Designing an antibody Fv against a Streptomyces GyrI-like small molecule binding domain-containing protein

Target sequence: MRYRIVEKEEFRVVGRKARVPLVHEGGNPAIAGFVRGIGPETLGRITALSDQGPAGIVGVSDRLDPSRAEGTELDYHHGVVTCAEAPEDMDVLAVPAGI

Starting design, numbered sequentially along its heavy (H:) and light (L:) chains, with target residues left unprefixed below: VH: QVQLVQSGAEVKKPGSSVKVSCKASGGSIFRHIYGWVRQAPGQGLEWVGSVDHMIEEENYARKFQGRVTITADKSSNIAYMELTSLRFEDTAVYYCARLMVLEFGDIIIHGYNPLDVWGQGTTVTVSS VL: QSALTQPPSASGSPGQSVTISCTGTYNDSKYYPFVSWYQQHAGKVPKLMIFENNKRPSGVPDRFSGSKSGNTASLTVSGLQAEDEADYYCSSYDAKYQEIVFGGGTKLTVL

Folding the sequences together gives this model.
């Protein structure tokens, strides 16, 4: 069972993002290749920003096609949930407060 | 509803290896992170590690680094945890468990959320 | 040694409230921003009772509540019932070592 959080303060995901195809079953080679390409120095800088829950590196999908069909595109973020200011070379996803 | 069903009890000798399976029903093992937790007799819970099979990202606890490998088989929807170079202290119940996915509208977060679904556990006894 | 410290035992009589503490060994609460609590009856698998310090999964009674102040989290069981007798584990994520950590556990006895 998935848990939905309907009330939460605004938060940010800071890291790197890529536009990738949706894959319903099995691994996602585009995401795996993207993550491998981040590199250990950049990943360390991202990890150091983690200061909110869930802690540590998270994978975040947004901007999905409404159909959710195989092969449609989404934004995949590999980053941390944080209140810290994002470095200029990192991507930011702002998640507004939910009801 | 997702259920996790694990393989049966194992008796192993020191120095050997064990491979525990965890079959998920009601959901793909490639859409959640599945972790492994162990509990020695009369002791507390201890993190072993996880693999995010979607993105091929491994996270093994420092204590088990180099001795544990977590894999999955897509066609059977089974995850495996293999622990090598077994010692008497590895005697424990080994649980697979699913990390919770958090959703905010269309935003989906996969990460080190809490463990919301647990397998029944697999007793591994290391004995000479 | 566990990175999260819990008392080894706690007790109370039916109808009373009991609070179990969980303290991080680091003095910087940033490394343990959110705490979860698990209940484990003897011979059974753990069950998630509290996540993100104070949230209850569906089906967990509201007499279970959680809080966190600084590097110390608390689980409070009010209206104590016989079936609450179990082991309770706190858990968090250690971002420094990128691993989940558990407290040593607290055996709750209902007198």
């Amino acid at each position: 069972m998935r848990y939905r959080i309907v009330e939460k303060e605004e938060f940010r995901v800071v890291g790197r993002k890529a536009r990738v195809p949706l894959v319903h079953e099995g691994g996602n080679p585009a995401i795996a290749g993207f993550v491998r390409g981040i590199g250990p120095e950049t990943l360390g800088r991202i990890t150091a920003l983690s200061d909110q829950g869930p802690a540590g590196i998270v994978g975040v999908s947004d901007r999905l096609d409404p159909s959710r069909a195989e092969g449609t595109e989404l934004d995949y973020h590999h980053g941390v949930v944080t209140c810290a200011e994002a470095p200029e070379d990192m991507d930011v996803l702002a998640v507004p407060a939910g009801i | 509803q997702v259920q996790l069903v694990q393989s049966g009890a194992e008796v192993k000798k020191p120095g050997s290896s064990v491979k525990v399976s965890c079959k998920a029903s009601g959901g793909s093992i490639f859409r959640h992170i599945y972790g492994w937790v162990r509990q020695a007799p009369g002791q507390g819970l201890e993190w072993v590690g996880s693999v995010d099979h979607m993105i091929e990202e491994e996270n093994y606890a420092r204590k088990f680094q180099g001795r544990v490998t977590i894999t999955a088989d897509k066609s059977s929807n089974i995850a495996y945890m293999e622990l090598t170079s077994l010692r008497f202290e590895d005697t424990a119940v080994y649980y697979c468990a699913r990390l919770m996915v958090l959703e905010f509208g269309d935003i989906i977060i996969h990460g080190y959320n809490p463990l919301d679904v647990w397998g029944q556990g697999t007793t591994v006894t290391v004995s000479s | 040694q566990s990175a999260l410290t819990q008392p080894p035992s706690a007790s109370g009589s039916p109808g009373q409230s009991v609070t179990i503490s969980c303290t991080g060994t680091y003095n910087d609460s940033k490394y343990y921003p959110f705490v979860s609590w698990y209940q484990q009856h003897a011979g059974k698998v753990p069950k998630l009772m509290i996540f993100e310090n104070n949230k209850r999964p569906s089906g967990v009674p509201d007499r279970f509540s959680g809080s966190k102040s600084g590097n110390t989290a608390s689980l409070t069981v009010s209206g104590l019932q016989a079936e609450d007798e179990a082991d309770y584990y706190c858990s968090s994520y250690d971002a420094k070592y990128q691993e989940i950590v558990f407290g040593g556990g607290t055996k709750l006895t209902v007198l």

Nothing here has been measured; every structure and outcome is a prediction.

Trial 1. Do H:R31Y, H:D106R and H:G111Q favour binding or disfavour it? Result: they are predicted to disfavour it strongly. In the starting design, H:R31 in CDR-H1 hydrogen-bonds to the backbone of V23, H24 and G26. In CDR-H3, H:D106 forms a salt bridge with R68, and H:G111 grazes I57 and V58. The variant has no reliable pose. Arginine facing R68 may be repelled, but no substitution is tested alone.

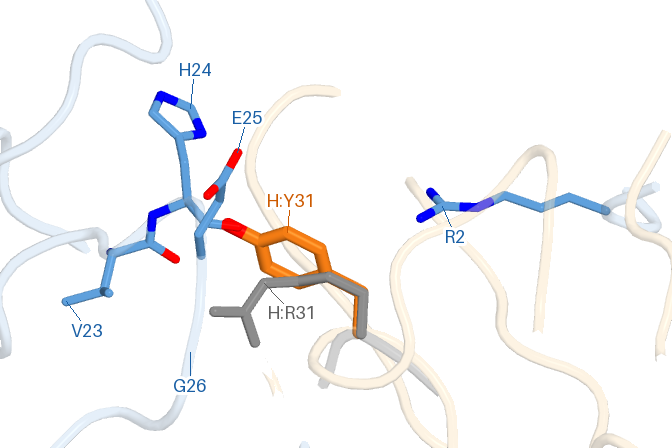
H:R31Y laid onto the earlier pose near V23, H24 and G26, with the old side chain gray, the new one orange and target residues blue. These views use one predicted model apiece and draw its polar contacts as dashes; the text counts only contacts that most of the models share.

Trial 2. Gain, loss or no change from H:Y112D and L:K30R? Result: a predicted loss. H:Y112 in CDR-H3 brushes P54, A55 and I57, while L:K30 in CDR-L1 has no lasting contact. The new pose is uncertain, though aspartate plausibly suits that nonpolar patch poorly.

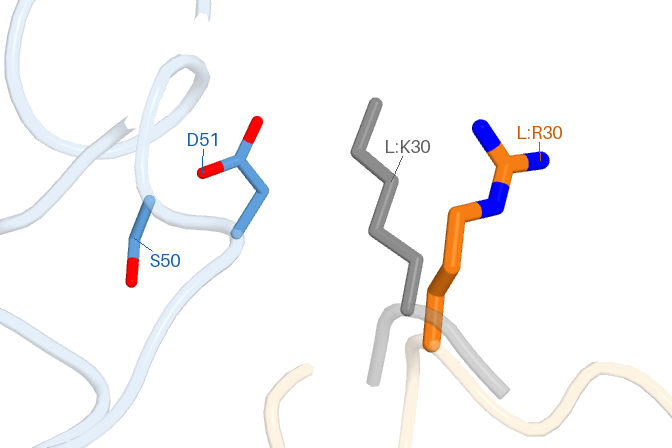
L:K30R with S50 and D51.

Trial 3. With H:F104V, does the binder become less sticky toward the target? Result: no, it is predicted to become stickier. This CDR-H3 phenylalanine rests against K8 and F11, whereas valine settles against V95. A compact hydrophobic side chain may fit here more easily than a ring. This becomes the working design.

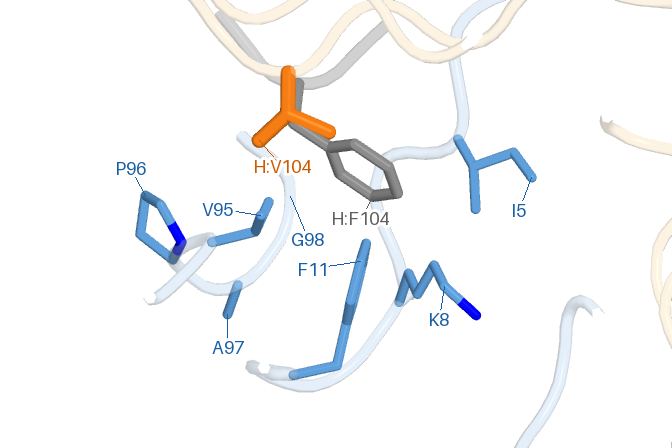
H:F104V with K8, F11 and V95.

Trial 4. Do H:R98K and H:D106I reduce affinity for the target? Result: yes, predicted affinity falls sharply. H:R98 in CDR-H3 hydrogen-bonds to the backbone of M1, and H:D106 pairs with R68. No dependable pose emerges. Lysine has less reach than arginine and isoleucine cannot form a salt bridge, so either could matter.

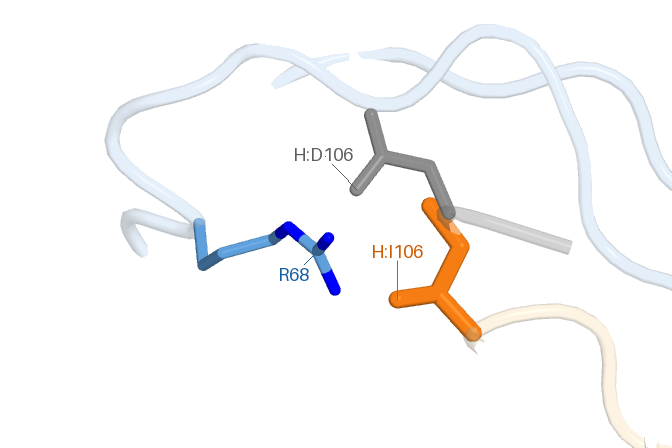
H:D106I with R68.

Trial 5. Does H:M100F favour binding or disfavour it? Result: the model disfavours it heavily. H:M100 in CDR-H3 lies against Y3, and with phenylalanine the binder cannot be placed reliably. Flexible methionine may fit where a rigid ring does not.

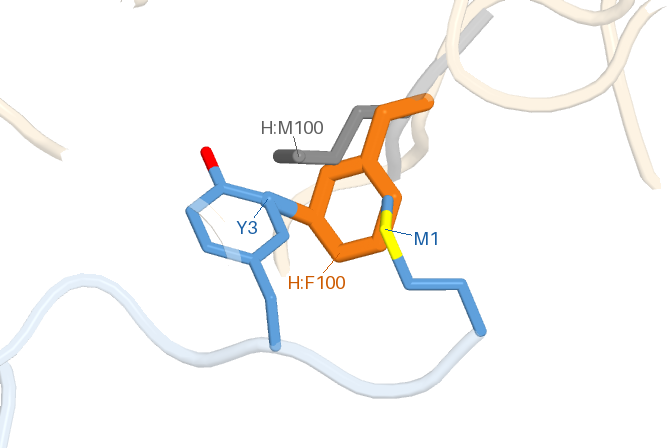
H:M100F with M1 and Y3.

Trial 6. Gain, loss or no change from H:V101L, H:L102I and H:G111I? Result: a large predicted loss. Within CDR-H3, H:V101 contacts R2, H:L102 contacts I5 and H:G111 skims V58. The variant lacks a trustworthy pose, leaving the cause open. Even exchanges among aliphatic residues alter branching, and replacing glycine adds bulk.

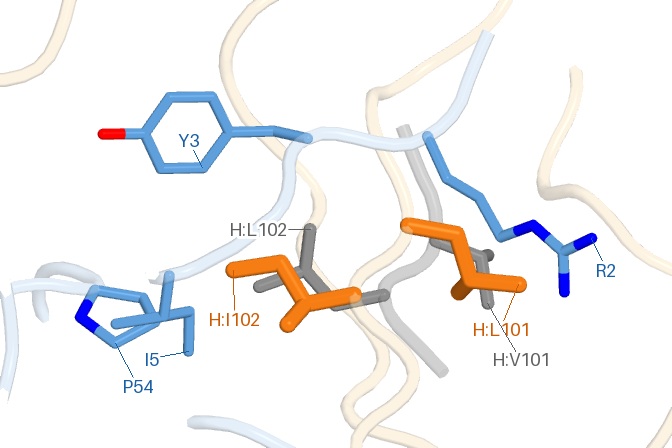
H:L102I and H:V101L with R2, Y3, I5 and P54.

Trial 7. Do H:G105P and L:Y93T make the binder less sticky? Result: yes, much less sticky in the prediction. H:G105 in CDR-H3 lightly touches R4 and I99, and L:Y93 in CDR-L3 covers A55 and G56. Neither replacement holds a contact. The binder shifts, gaining a salt bridge from H:K74 to E25 but losing the hydrogen bonds of H:R31. Proline may distort the loop, and threonine may be too short to reach the target.

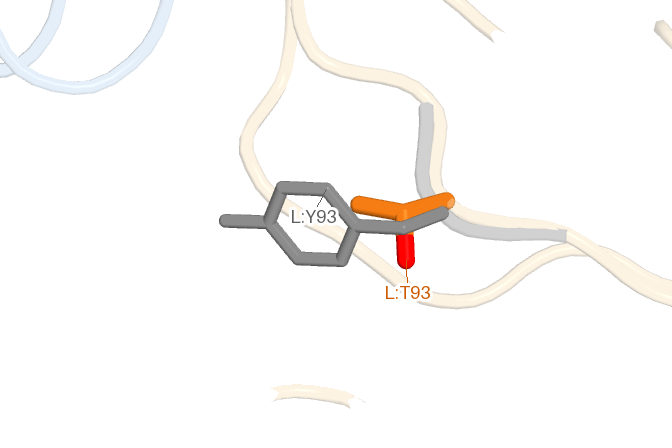
L:Y93T, with the old binder laid onto the new pose and no target residue near enough to draw.

Trial 8. Do H:M54W and H:V104A reduce affinity? Result: yes, computed affinity decreases. In CDR-H2, tryptophan keeps methionine's backbone hydrogen bond with N28 and adds packing against I31 and Y76. Alanine, however, gives up valine's contact with V95 and only grazes I5 and I99, and H:R31 loses its bonds to the target backbone. Alanine may be too small, though the ring could also be responsible. The working design still carries only H:F104V.

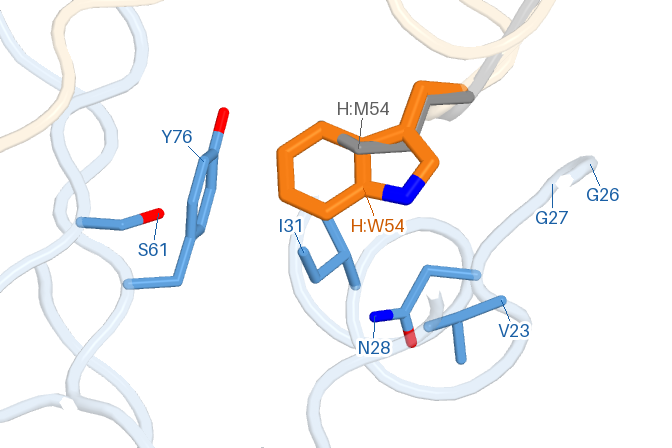
H:M54W with N28, I31 and Y76.

Trial 9. Do H:M54I, H:H110R and L:A95T favour binding or disfavour it? Result: they are predicted to favour it. Isoleucine trades the backbone bond with N28 for light contact with G26, G27, N28 and I31. H:R110 in CDR-H3 keeps histidine's backbone bond with G59, which needs no particular side chain, and L:T95 in CDR-L3 brushes A55 as alanine does. H:R31 lets go of V23 and G26, and H:E103 of R4. These contacts do not explain the gain. All three substitutions join the working design.

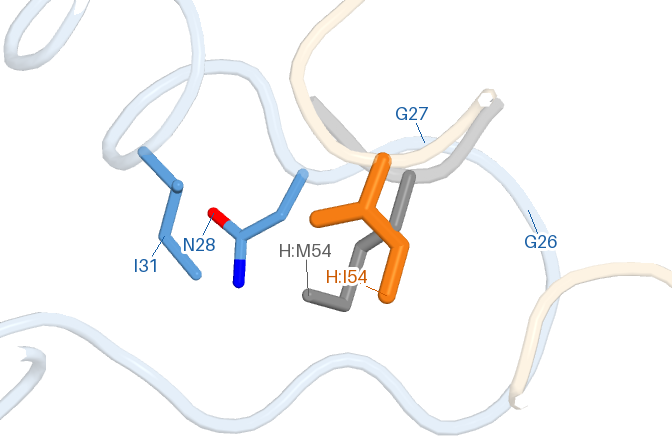
H:M54I with G26, G27, N28 and I31.

Trial 10. Gain, loss or no change from H:R31S and L:Y31K? Result: a predicted gain. H:R31 hydrogen-bonds to H24, whereas serine merely grazes R2. In CDR-L1, neither L:Y31 nor its replacement holds a contact, while L:T95 moves closer against A55. Removing a positive charge near R2 might help, but the cause is unclear. Both substitutions are kept.

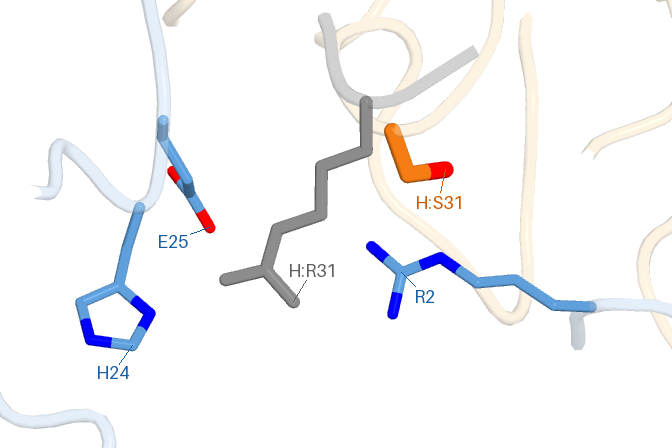
H:R31S with R2, H24 and E25.

Trial 11. With H:I109K and H:G111T, is the binder less sticky? Result: yes, it is expected to be far less sticky. H:I109 in CDR-H3 nestles against F11, V58 and V60, with H:G111 just touching I57 and V58. No reliable pose remains. Burying lysine among those hydrophobic strand residues is probably costly, and threonine may crowd the space glycine leaves.

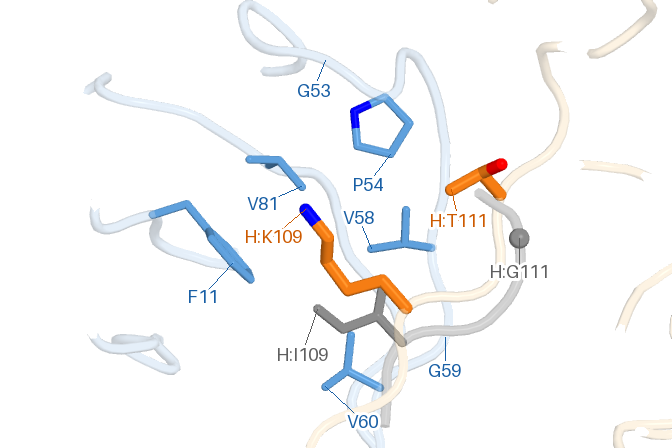
H:I109K and H:G111T with F11, V58, G59 and V60.

Trial 12. Do H:L102Y and H:Y112V reduce affinity? Result: no, predicted affinity increases. In the working design, neither old residue now has a persistent contact. H:Y102 lies against R4 and V6, and H:V112 against P54. The broad ring may cover the target's N-terminal stretch better, while valine offers proline a nonpolar partner, unlike the earlier aspartate. Both are carried forward, and the credit cannot be divided.

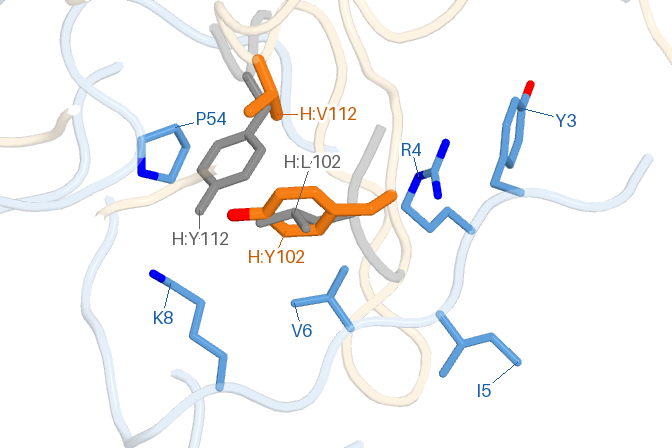
H:L102Y and H:Y112V with R4, V6 and P54.

Trial 13. Do H:H53F and H:I55P favour binding or disfavour it? Result: neither, the model suggests. In CDR-H2, phenylalanine skims G27 just as histidine does. Proline exchanges isoleucine's packing on the helical I31 and V35 for lighter touches there and at A32 and Y76. H:V104 moves from K8 to V95, and H:G105 loses its backbone bond with I99. The changes may offset one another, and the working design stays.

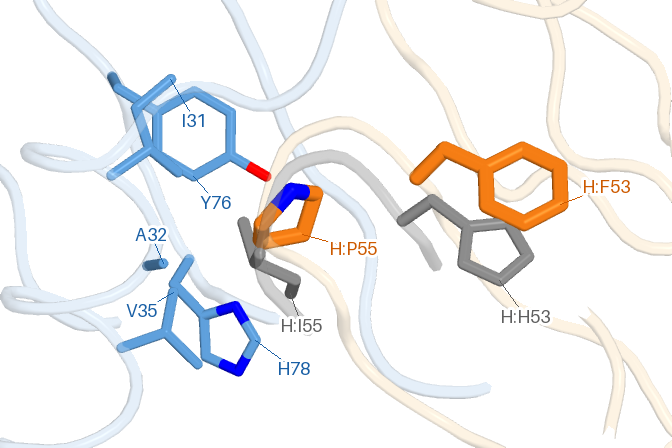
H:I55P and H:H53F with I31, A32, V35 and Y76.

Trial 14. Gain, loss or no change from H:M100F and H:I109V? Result: a computed loss. Valine retains isoleucine's contacts with F11, V58 and V60. Phenylalanine meets V6 where methionine meets R4, and H:E103 loses its backbone bonds with R4 and V6 and its salt bridge with R68. Given trial 5, the ring is the likelier cause, perhaps by displacing the loop. Neither is kept.

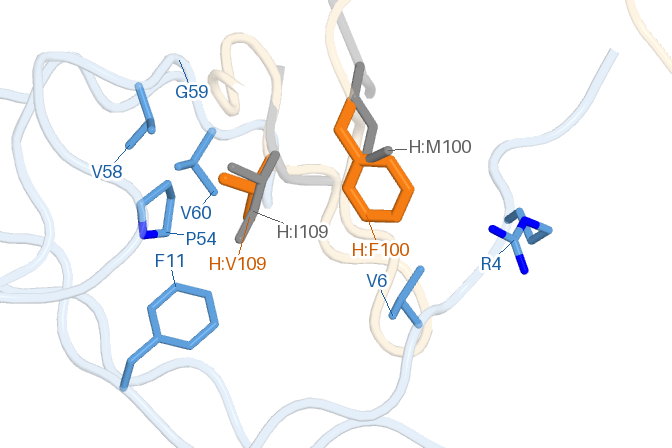
H:I109V and H:M100F with R4, V6, F11, V58 and V60.

Trial 15. Do L:K55R and L:Y93L make the binder less sticky? Result: no, it is predicted to be about equally sticky. In CDR-L2, lysine rests on V6, whereas arginine hydrogen-bonds to the backbone of E7 and lies against the like-charged K8, effects that may cancel. Leucine keeps tyrosine's contact with A55 but not G56. Heavy-chain contacts also rearrange around R2, Y3 and R4. Neither substitution is adopted.

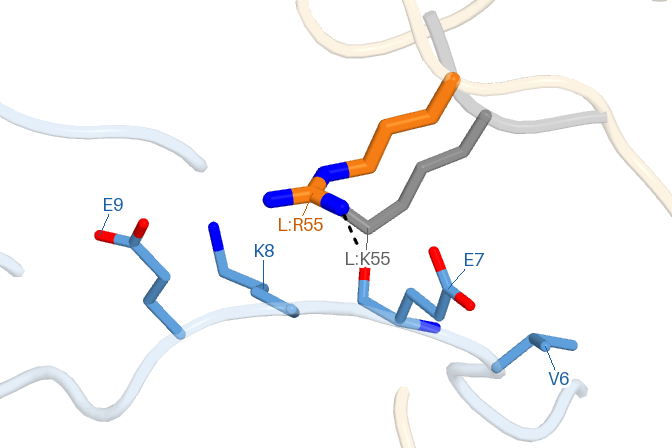
L:K55R with V6, E7 and K8.

The best design comes from trial 12 and carries H:R31S, H:M54I, H:L102Y, H:F104V, H:H110R, H:Y112V, L:Y31K and L:A95T. It is predicted to bind far better than the starting design, with a confidently modelled interface.

Final sequence: VH: QVQLVQSGAEVKKPGSSVKVSCKASGGSIFSHIYGWVRQAPGQGLEWVGSVDHIIEEENYARKFQGRVTITADKSSNIAYMELTSLRFEDTAVYYCARLMVYEVGDIIIRGVNPLDVWGQGTTVTVSS VL: QSALTQPPSASGSPGQSVTISCTGTYNDSKKYPFVSWYQQHAGKVPKLMIFENNKRPSGVPDRFSGSKSGNTASLTVSGLQAEDEADYYCSSYDTKYQEIVFGGGTKLTVL

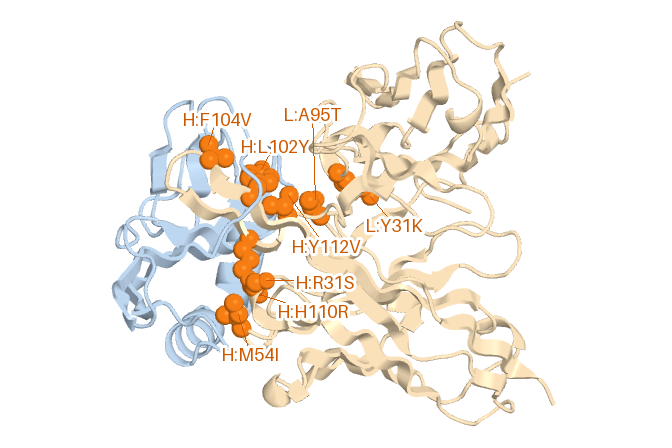
The whole final complex, with the target pale blue, the binder pale orange and side chains that differ from the start as orange spheres.

What does this target want? The predictions favour an interface carried by CDR-H3, whose backbone pairs with R4 and V6 through H:E103, with I99 through H:G105, with S61 through H:I108 and with G59 through H:R110. They favour an aliphatic residue at H:109 against F11, V58 and V60, flexible methionine at H:100 and valine at H:104. Tyrosine at H:102 and valine at H:112 are favoured as a pair.

Around this core, the best model sets acidic residues against the target's basic ones: H:E56 with R36, H:E103 with R68, H:D116 with R4 and L:E52 with K8. H:I55 covers I31 and V35, and L:Y93 covers A55 and G56, although both positions seem to tolerate another nonpolar residue. The hydrogen bonds of H:R31 appear dispensable.

The clearest predicted liability is phenylalanine at H:100. Less certainly, because they are tested only in combination, the predictions argue against charge at H:109 or H:112, alanine at H:104, proline at H:105, threonine at L:93, and replacing H:D106 or H:G111.